The target was a DinB-like domain-containing protein from the Bacteroidota/Chlorobiota group. Its binding site spanned helices and loops, combining an acidic stretch, a loop bearing methionine and basic residues, and a cluster of aromatic side chains.

Target sequence: MKAENIIRQYDFNLEYAKTLVKDLSDDQMTTIPANGLDNHPAWTIGHLVSGSADLATDLGAEFEMPDDWAELFMRKGPGDPRKPNPDKRKYPSKHLLITELENQHNKVKQLLIGLDKSAFNNPLPWRFGNFMPTLGDVVLFMCINHESMHLGQLAAWRRAMGLESALASMAHNKKPYT

The starting design was a 66-residue minibinder: MFSKEELEIFEKIKRELEVYLEENGFDISEILPYLKELAKKYFPDETEKKAFSKAYSVFFRQFVEF

This is the structural model for those sequences.
């Protein structure tokens, strides 16, 4: 497994996340347009921040996230009935959410660049360990699958809002600086 | 990455969290102080922040919905 290939996909996911919210007003960031679309953009971006901060600890770094973001953005476990709050005053601004997502992505990328390749094969017990038993599997899942699943839900949210496809825009975007 | 000894400690932390969650339920405001307690118990020679980060990583990997 090559960290470079994972990082390319992770960089794509960051740019896609930014594109998905670029055209949204602050009111739209916390709008819930229908049942089953409760994960509004503010929650989704914050949840991706949380996922990257958590992944950094699996890579041996310290957990670093603003104090109250765990309560806002972490799912509490299987069957957690809580819904994101539609009140924008409960959430950080779009700018702060995206800035922190960029920061966490950069931290994870630096940790991956510094990681010895053999470490990807080390066992790491986790809830999906029966399918994916290694650190490399956790990194792949958290950088790629987890973010893509949530960004796909955000794309469905955009469709419900009557907004154009952000993924179609990615094909015409300039190459990322990374 | 994590040593064999650390992985064994992580298994002990997981088991304590299983018991804790069964008895107390899933409330983040209560779990975070408990993770600090477990961190001190299992990593007493590390800084509070490093020890907490290790205990937190077990909680995240085993019990948090992605």
């Amino acid at each position: 497994m090559k960290a470079e290939n994972i990082i390319r996909q992770y960089d794509f996911n960051l740019e896609y996340a930014k594109t998905l919210v670029k055209d949204l007003s602050d009111d739209q960031m916390t709008t819930i347009p229908a049942n089953g679309l409760d994960n509004h953009p503010a929650w989704t971006i914050g949840h991706l921040v949380s996922g990257s901060a958590d992944l950094a600890t699996d890579l041996g770094a310290e957990f670093e996230m603003p104090d109250d973001w765990a309560e806002l953005f972490m799912r509490k476990g299987p069957g957690d009935p809580r819904k994101p709050n539609p009140d924008k005053r409960k959430y950080p601004s779009k700018h702060l959410l995206i800035t922190e997502l960029e920061n966490q992505h950069n931290k994870v990328k630096q940790l991956l660049i510094g990681l010895d390749k053999s470490a990807f094969n080390n066992p790491l017990p986790w809830r999906f360990g029966n399918f994916m038993p290694t650190l490399g599997d956790v990194v792949l899942f958290m950088c790629i699958n987890h973010e893509s699943m949530h960004l796909g839900q955000l794309a469905a949210w955009r469709r419900a809002m009557g907004l154009e496809s952000a993924l179609a825009s990615m094909a015409h975007n300039k190459k990322p600086y990374t | 990455m994590f040593s064999k000894e650390e992985l064994e400690i992580f298994e002990k932390i997981k088991r304590e969290l299983e018991v804790y969650l069964e008895e107390n339920g899933f409330d983040i405001s209560e779990i975070l102080p408990y993770l600090k307690e477990l961190a001190k118990k299992y990593f007493p020679d590390e800084t509070e922040k490093k020890a907490f980060s290790k205990a937190y990583s077990v909680f995240f990997r085993q019990f948090v919905e992605f």

The binder met the site mainly through its third helix and tail. Each mutant was made from, and compared with, the best design so far, called the template. All structures and effects on binding were computed rather than measured.

## Mutant 1: positions 60 and 63

The first mutant changed phenylalanine 60 to glycine and phenylalanine 63 to tyrosine. The former had rested against target Asp54 and Met142, while the latter had grazed target Lys76 and Gly77.

Predicted affinity rose sharply, and this became the template. Gly60 made little contact, Tyr63 formed a backbone hydrogen bond with target Gly77, and binder Ser57 gained a hydrogen bond to target Asp58. Removing a bulky ring may have let the helix settle better, though neither change was tested alone.

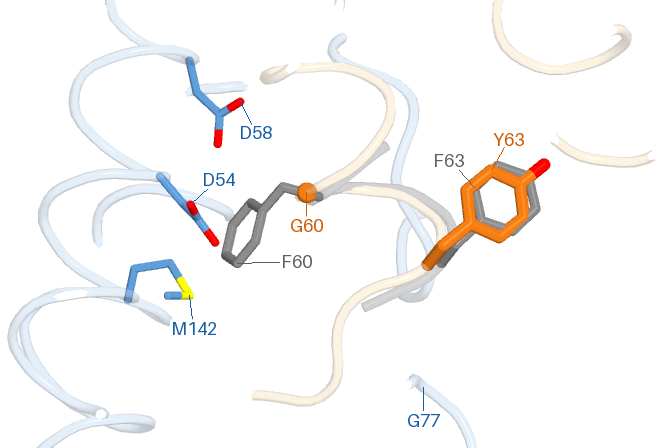
Phenylalanine 60 to glycine and phenylalanine 63 to tyrosine, with old side chains gray, new ones orange, and target Asp54, Asp58, Gly77 and Met142 blue. Here and below, any dashes link polar atoms that lie close in one sampled model; a bond that most other predictions lack is treated as absent in the text.

## Mutant 2: positions 26 and 61

Next came phenylalanine 26 to glutamate and arginine 61 to tyrosine. Phe26 had leaned on target Arg75 and Lys76. Arg61 had formed a salt bridge with target Asp58, contacted Leu124 and Trp126, and hydrogen-bonded to the target backbone at Pro125 and Arg127.

The pair was predicted to weaken binding greatly. No reliable binding arrangement emerged, so losing the arginine's network is only a plausible explanation.

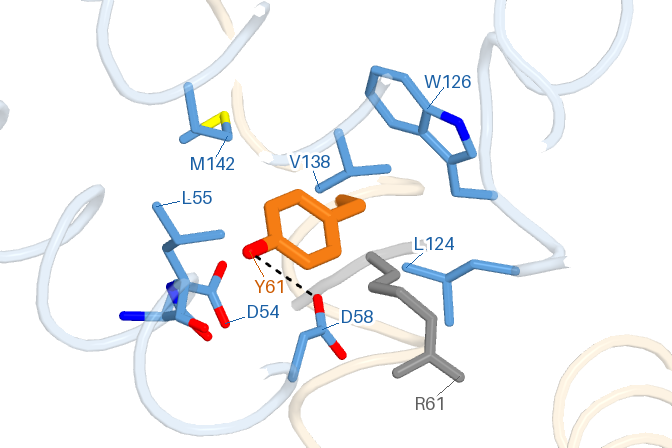
Arginine 61 to tyrosine, with target Asp58, Leu124 and Trp126.

## Mutant 3: positions 26 and 63

This mutant changed phenylalanine 26 to isoleucine and tyrosine 63 back to phenylalanine. Both had met one target loop, Phe26 at Arg75 and Lys76, and Tyr63 at Gly77.

The modelled interface deteriorated badly. Ile26 kept only the Lys76 contact, and the hydrogen bonds to target Gly77 and from binder Ser57 to target Asp58 vanished. Tyrosine may help seat the helix, but the smaller residue at 26 could share responsibility.

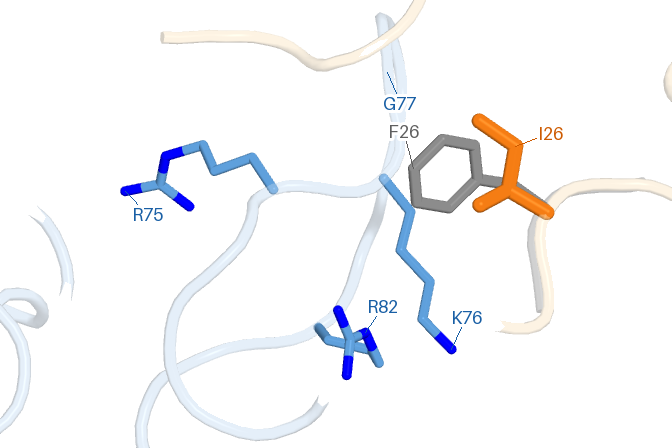
Phenylalanine 26 to isoleucine, with target Arg75, Lys76 and Gly77.

## Mutant 4: positions 26 and 53

Phenylalanine 26 to tyrosine was paired with serine 53 to asparagine. Phe26 had touched target Arg75 and Lys76, while Ser53 had sat against target Glu62 and hydrogen-bonded to the backbone of target Phe63.

Predicted affinity fell steeply. The binder could not be placed with confidence, leaving no contacts to interpret. Possibly asparagine was too large for serine's spot.

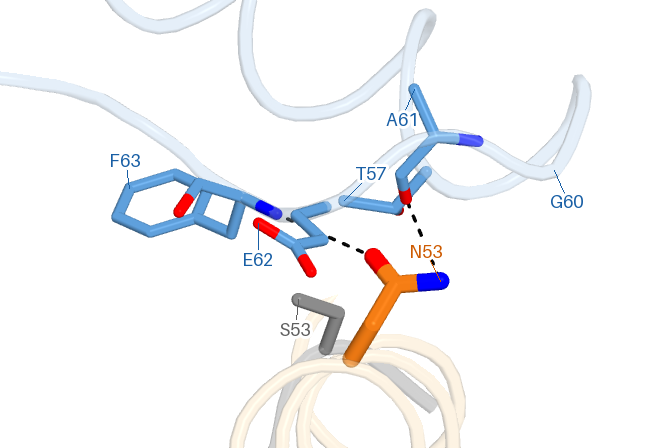
Serine 53 to asparagine, with target Glu62 and Phe63.

## Mutant 5: positions 1 and 66

Both ends changed, methionine 1 to leucine and phenylalanine 66 to aspartate. Met1 had touched target Leu59 and Leu115, and Phe66 had nestled among target Trp126, Arg127, Phe128, Phe141, Met142 and His146.

These changes were expected to hurt considerably. Leu1 kept only Leu59, and Asp66 made just glancing contacts. Putting a small, charged group in place of a ring in a largely hydrophobic pocket was probably the greater cost.

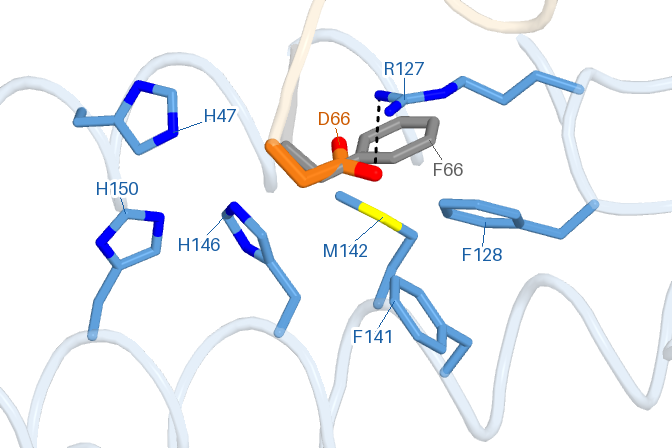
Phenylalanine 66 to aspartate, with target Phe128, Phe141, Met142 and His146.

## Mutant 6: position 65

The lone change was glutamate 65 to proline. This tail residue had made a salt bridge with target Arg127, a backbone hydrogen bond with Arg75 and a contact with Gly77.

A large decrease in predicted affinity followed. Pro65 merely rested on Arg75, and binder Tyr63 lost its bond to target Gly77. Proline has neither a charge nor a backbone NH, which likely explains the result.

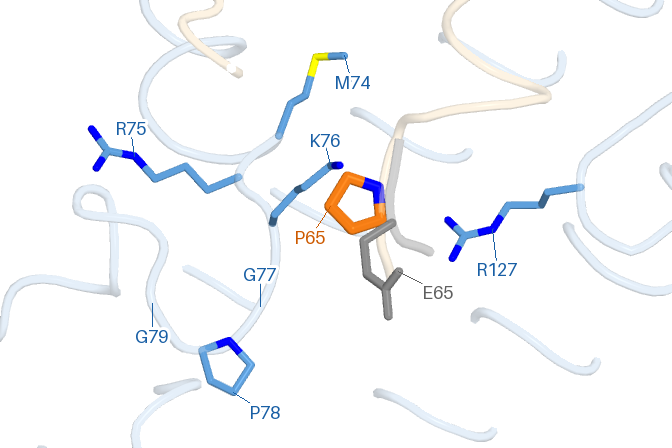
Glutamate 65 to proline, with target Arg75, Gly77 and Arg127.

## Mutant 7: positions 50 and 62

In the third helix, lysine 50 to methionine accompanied glutamine 62 to phenylalanine. Lys50 had brushed target Glu62, while Gln62 had touched target Trp126 and hydrogen-bonded to the backbone of Pro125.

The modelled interface improved, and both changes entered the template. Phe62 lay against Pro125 and Trp126, while Met50 stayed peripheral. Ring packing may have outweighed the lost hydrogen bonds, including one from binder Tyr56 to target Asp54, although Met50 could also have contributed.

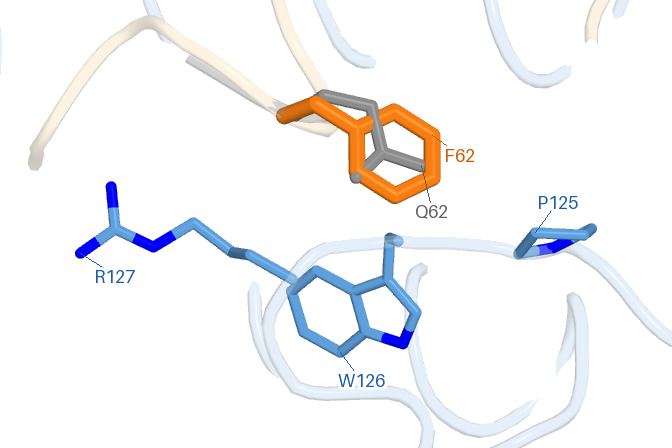
Glutamine 62 to phenylalanine, with target Pro125, Trp126 and Arg127.

## Mutant 8: positions 2 and 57

Here the changes were phenylalanine 2 to histidine and serine 57 to arginine. Phe2 had covered target Asp58, Gly60 and Leu124, and Ser57 had touched target Thr57 and hydrogen-bonded to Asp58.

Predicted affinity fell markedly. Arg57 formed a salt bridge with Asp58, but His2 scarcely reached the target and binder Arg61 lost its bond to target Pro125. The new charge pair apparently could not offset those losses.

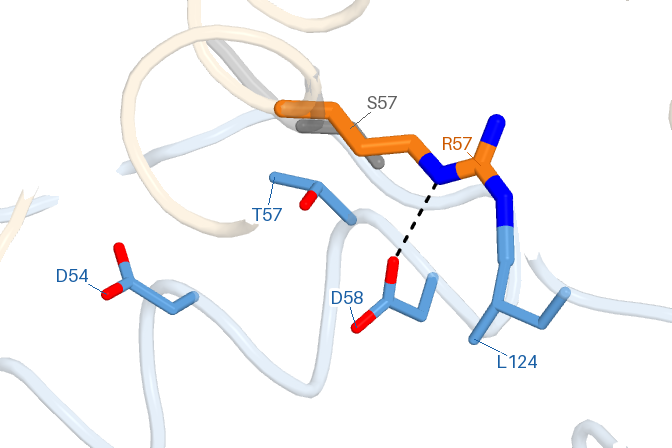
Serine 57 to arginine, with target Thr57, Asp58 and Leu124.

## Mutant 9: positions 1 and 32

Methionine 1 to lysine came with leucine 32 to arginine. Met1 had lain among target Leu59, Leu115 and Leu135, whereas Leu32, in the second helix, had skimmed target Ala70.

The combination was predicted to weaken binding. Lys1 left the leucines for target Asn122, and Arg32 made little contact. A charged side chain probably suited that oily patch poorly.

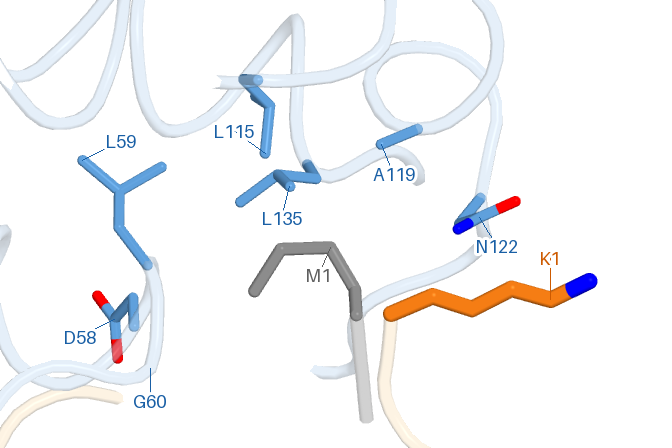
Methionine 1 to lysine, with target Leu59, Leu115, Asn122 and Leu135.

## Mutant 10: positions 61 and 62

Two neighbors changed, arginine 61 to alanine and phenylalanine 62 to aspartate. Arg61 had linked target Asp58 to the loop from Leu124 to Arg127, where Phe62 had covered Pro125 and Trp126.

The modelled interface deteriorated severely. Ala61 kept the Trp126 contact and the backbone bond to Arg127 but lost the salt bridge. Asp62 traded ring packing for a hydrogen bond to Arg127's backbone. Both losses probably mattered.

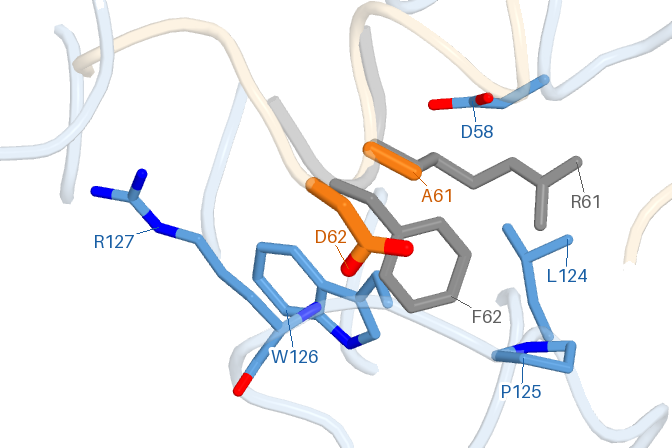
Arginine 61 to alanine and phenylalanine 62 to aspartate, with target Asp58, Pro125, Trp126 and Arg127.

## Mutant 11: position 57

Serine 57 to histidine replaced a small residue that had touched target Thr57 and hydrogen-bonded to Asp58.

Predicted affinity decreased. His57 hydrogen-bonded to both and reached target Leu124, but binder Arg61 lost its hold on Leu124 and Pro125. As with arginine here, a larger side chain seems to have gained contacts at its neighbor's expense.

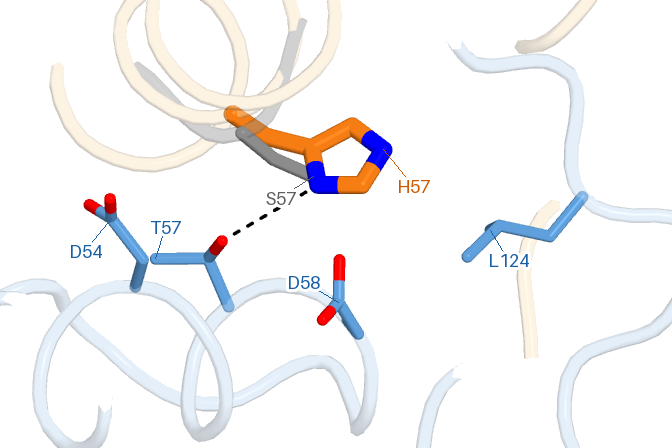
Serine 57 to histidine, with target Thr57, Asp58 and Leu124.

## Mutant 12: position 56

This mutant changed tyrosine 56 to histidine. In the template, Tyr56 had pressed against target Asp54, Phe63 and Met74 without a hydrogen bond.

The change was predicted to strengthen binding and was carried forward. His56 hydrogen-bonded to Asp54 while keeping the other two contacts. Its shorter ring may have placed a donor better for the acidic side chain.

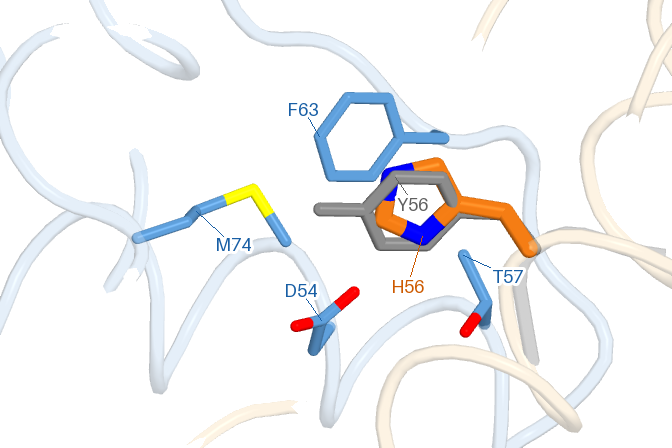
Tyrosine 56 to histidine, with target Asp54, Phe63 and Met74.

## Mutant 13: position 49

Lysine 49 to arginine altered a third-helix residue that had rested against target Glu62.

Predicted affinity was essentially unchanged, so the template kept lysine. Arg49 added a salt bridge with Glu62, but such pairs often yield little when water competes for the charges, as it may have here.

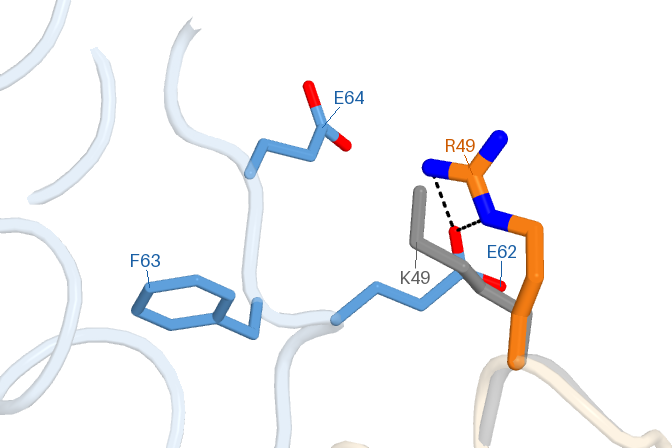
Lysine 49 to arginine, with target Glu62, Phe63 and Glu64.

## Mutant 14: positions 53 and 61

Serine 53 to glutamine was combined with arginine 61 to tyrosine. Ser53 had fitted against target Glu62 and Phe63, and Arg61 had bridged target Asp58 and the loop around Trp126.

The result was a steep fall in predicted affinity. The binder shifted, both new residues hydrogen-bonded to Asp58, and Tyr61 reached target Val138 and Met142. Those gains apparently could not replace the salt bridge, the serine's bond to target Phe63 and two leucine contacts lost by binder Met1.

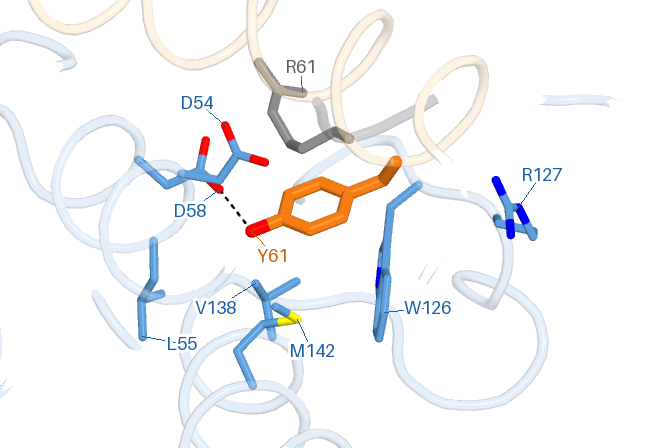
Arginine 61 to tyrosine, with target Asp58, Trp126, Val138 and Met142.

## Mutant 15: positions 2 and 62

The changes were phenylalanine 2 to threonine and phenylalanine 62 to valine. Phe2 had contacted target Asp58, Gly60 and Leu124, and Phe62 had lain along target Pro125, Trp126 and Arg127.

Together they were expected to hurt greatly. Thr2 made no lasting contact, and Val62 only grazed Arg127. Both were probably too short to cover the surfaces the rings had occupied.

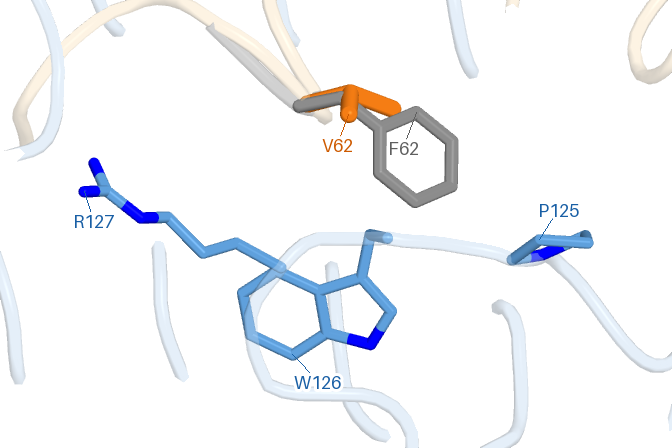
Phenylalanine 62 to valine, with target Pro125, Trp126 and Arg127.

## Mutant 16: positions 26 and 65

Phenylalanine 26 to lysine joined glutamate 65 to proline. Phe26 had leaned on target Arg75 and Lys76, while Glu65 had engaged target Arg75, Gly77 and Arg127.

Predicted affinity fell. Lys26 hardly touched Lys76, perhaps because like charges repel, and Pro65 again gave up the salt bridge and backbone bond. A new salt bridge from binder Asp27 to target Lys76 may have softened the loss.

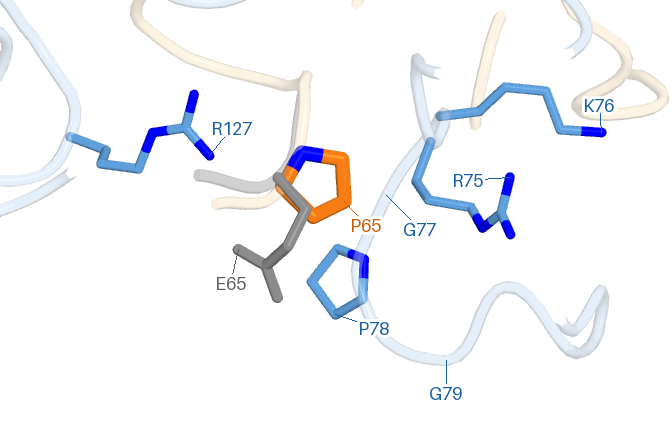
Glutamate 65 to proline, with target Arg75, Gly77 and Arg127.

## Mutant 17: positions 52 and 66

This mutant changed phenylalanine 52 to asparagine and phenylalanine 66 to tyrosine. Phe52 had brushed target Phe63, and Phe66 had filled the pocket around target Phe128 and Phe141.

The modelled interface deteriorated. Tyr66 kept the pocket contacts and added target His146, while Asn52 had no steady partner, so the contacts do not explain the result. Burying a hydroxyl or unsettling the binder's own fold are possibilities.

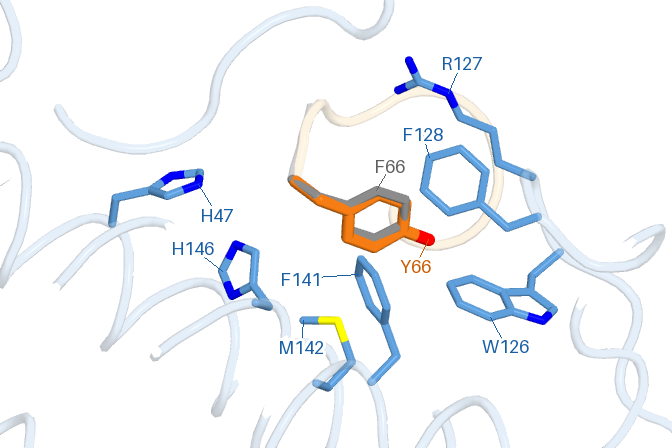
Phenylalanine 66 to tyrosine, with target Trp126, Phe128, Phe141 and His146.

## What this target wants

The best design was mutant 12, with predicted binding far stronger than at the start. It carried five new residues: Met50, His56, Gly60, Phe62 and Tyr63.

Final sequence: MFSKEELEIFEKIKRELEVYLEENGFDISEILPYLKELAKKYFPDETEKMAFSKAHSVFGRFYVEF

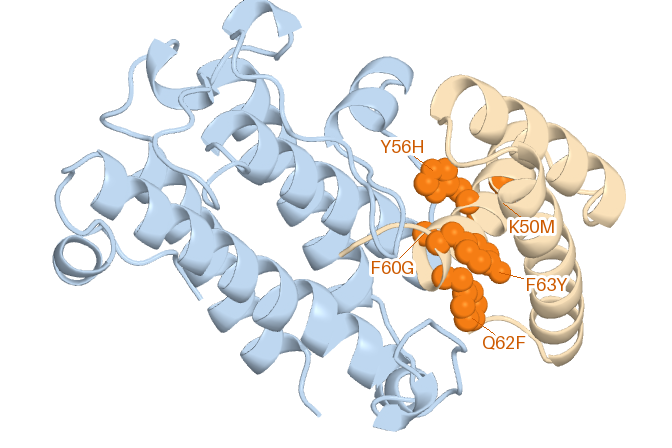
The final complex, with the target pale blue, the binder pale orange and side chains that differ from the start as orange spheres.

The predictions favor an interface carried by the binder's third helix and tail, although many positions were tested only in pairs. Facing the target's acidic stretch, they favor histidine at 56 to bond with Asp54, arginine at 61 to pair with Asp58, and small serines at 53 and 57. Glycine at 60 with tyrosine at 63 gave the largest predicted gain.

Around that center, they favor hydrophobic side chains: Met1 on the target's leucine patch, Phe2 and Phe62 on its loop from Leu124 to Arg127, Phe26 along its basic loop, and Phe66 in its aromatic pocket. Binder Glu65 supplies both a charge for target Arg127 and a backbone bond to Arg75.

The predictions argue against charges on the hydrophobic patches, smaller replacements for those four rings, proline at 65 and extra bulk at 53 or 57. They also favor preserving the network around binder Arg61 over adding polar contacts that disturb it.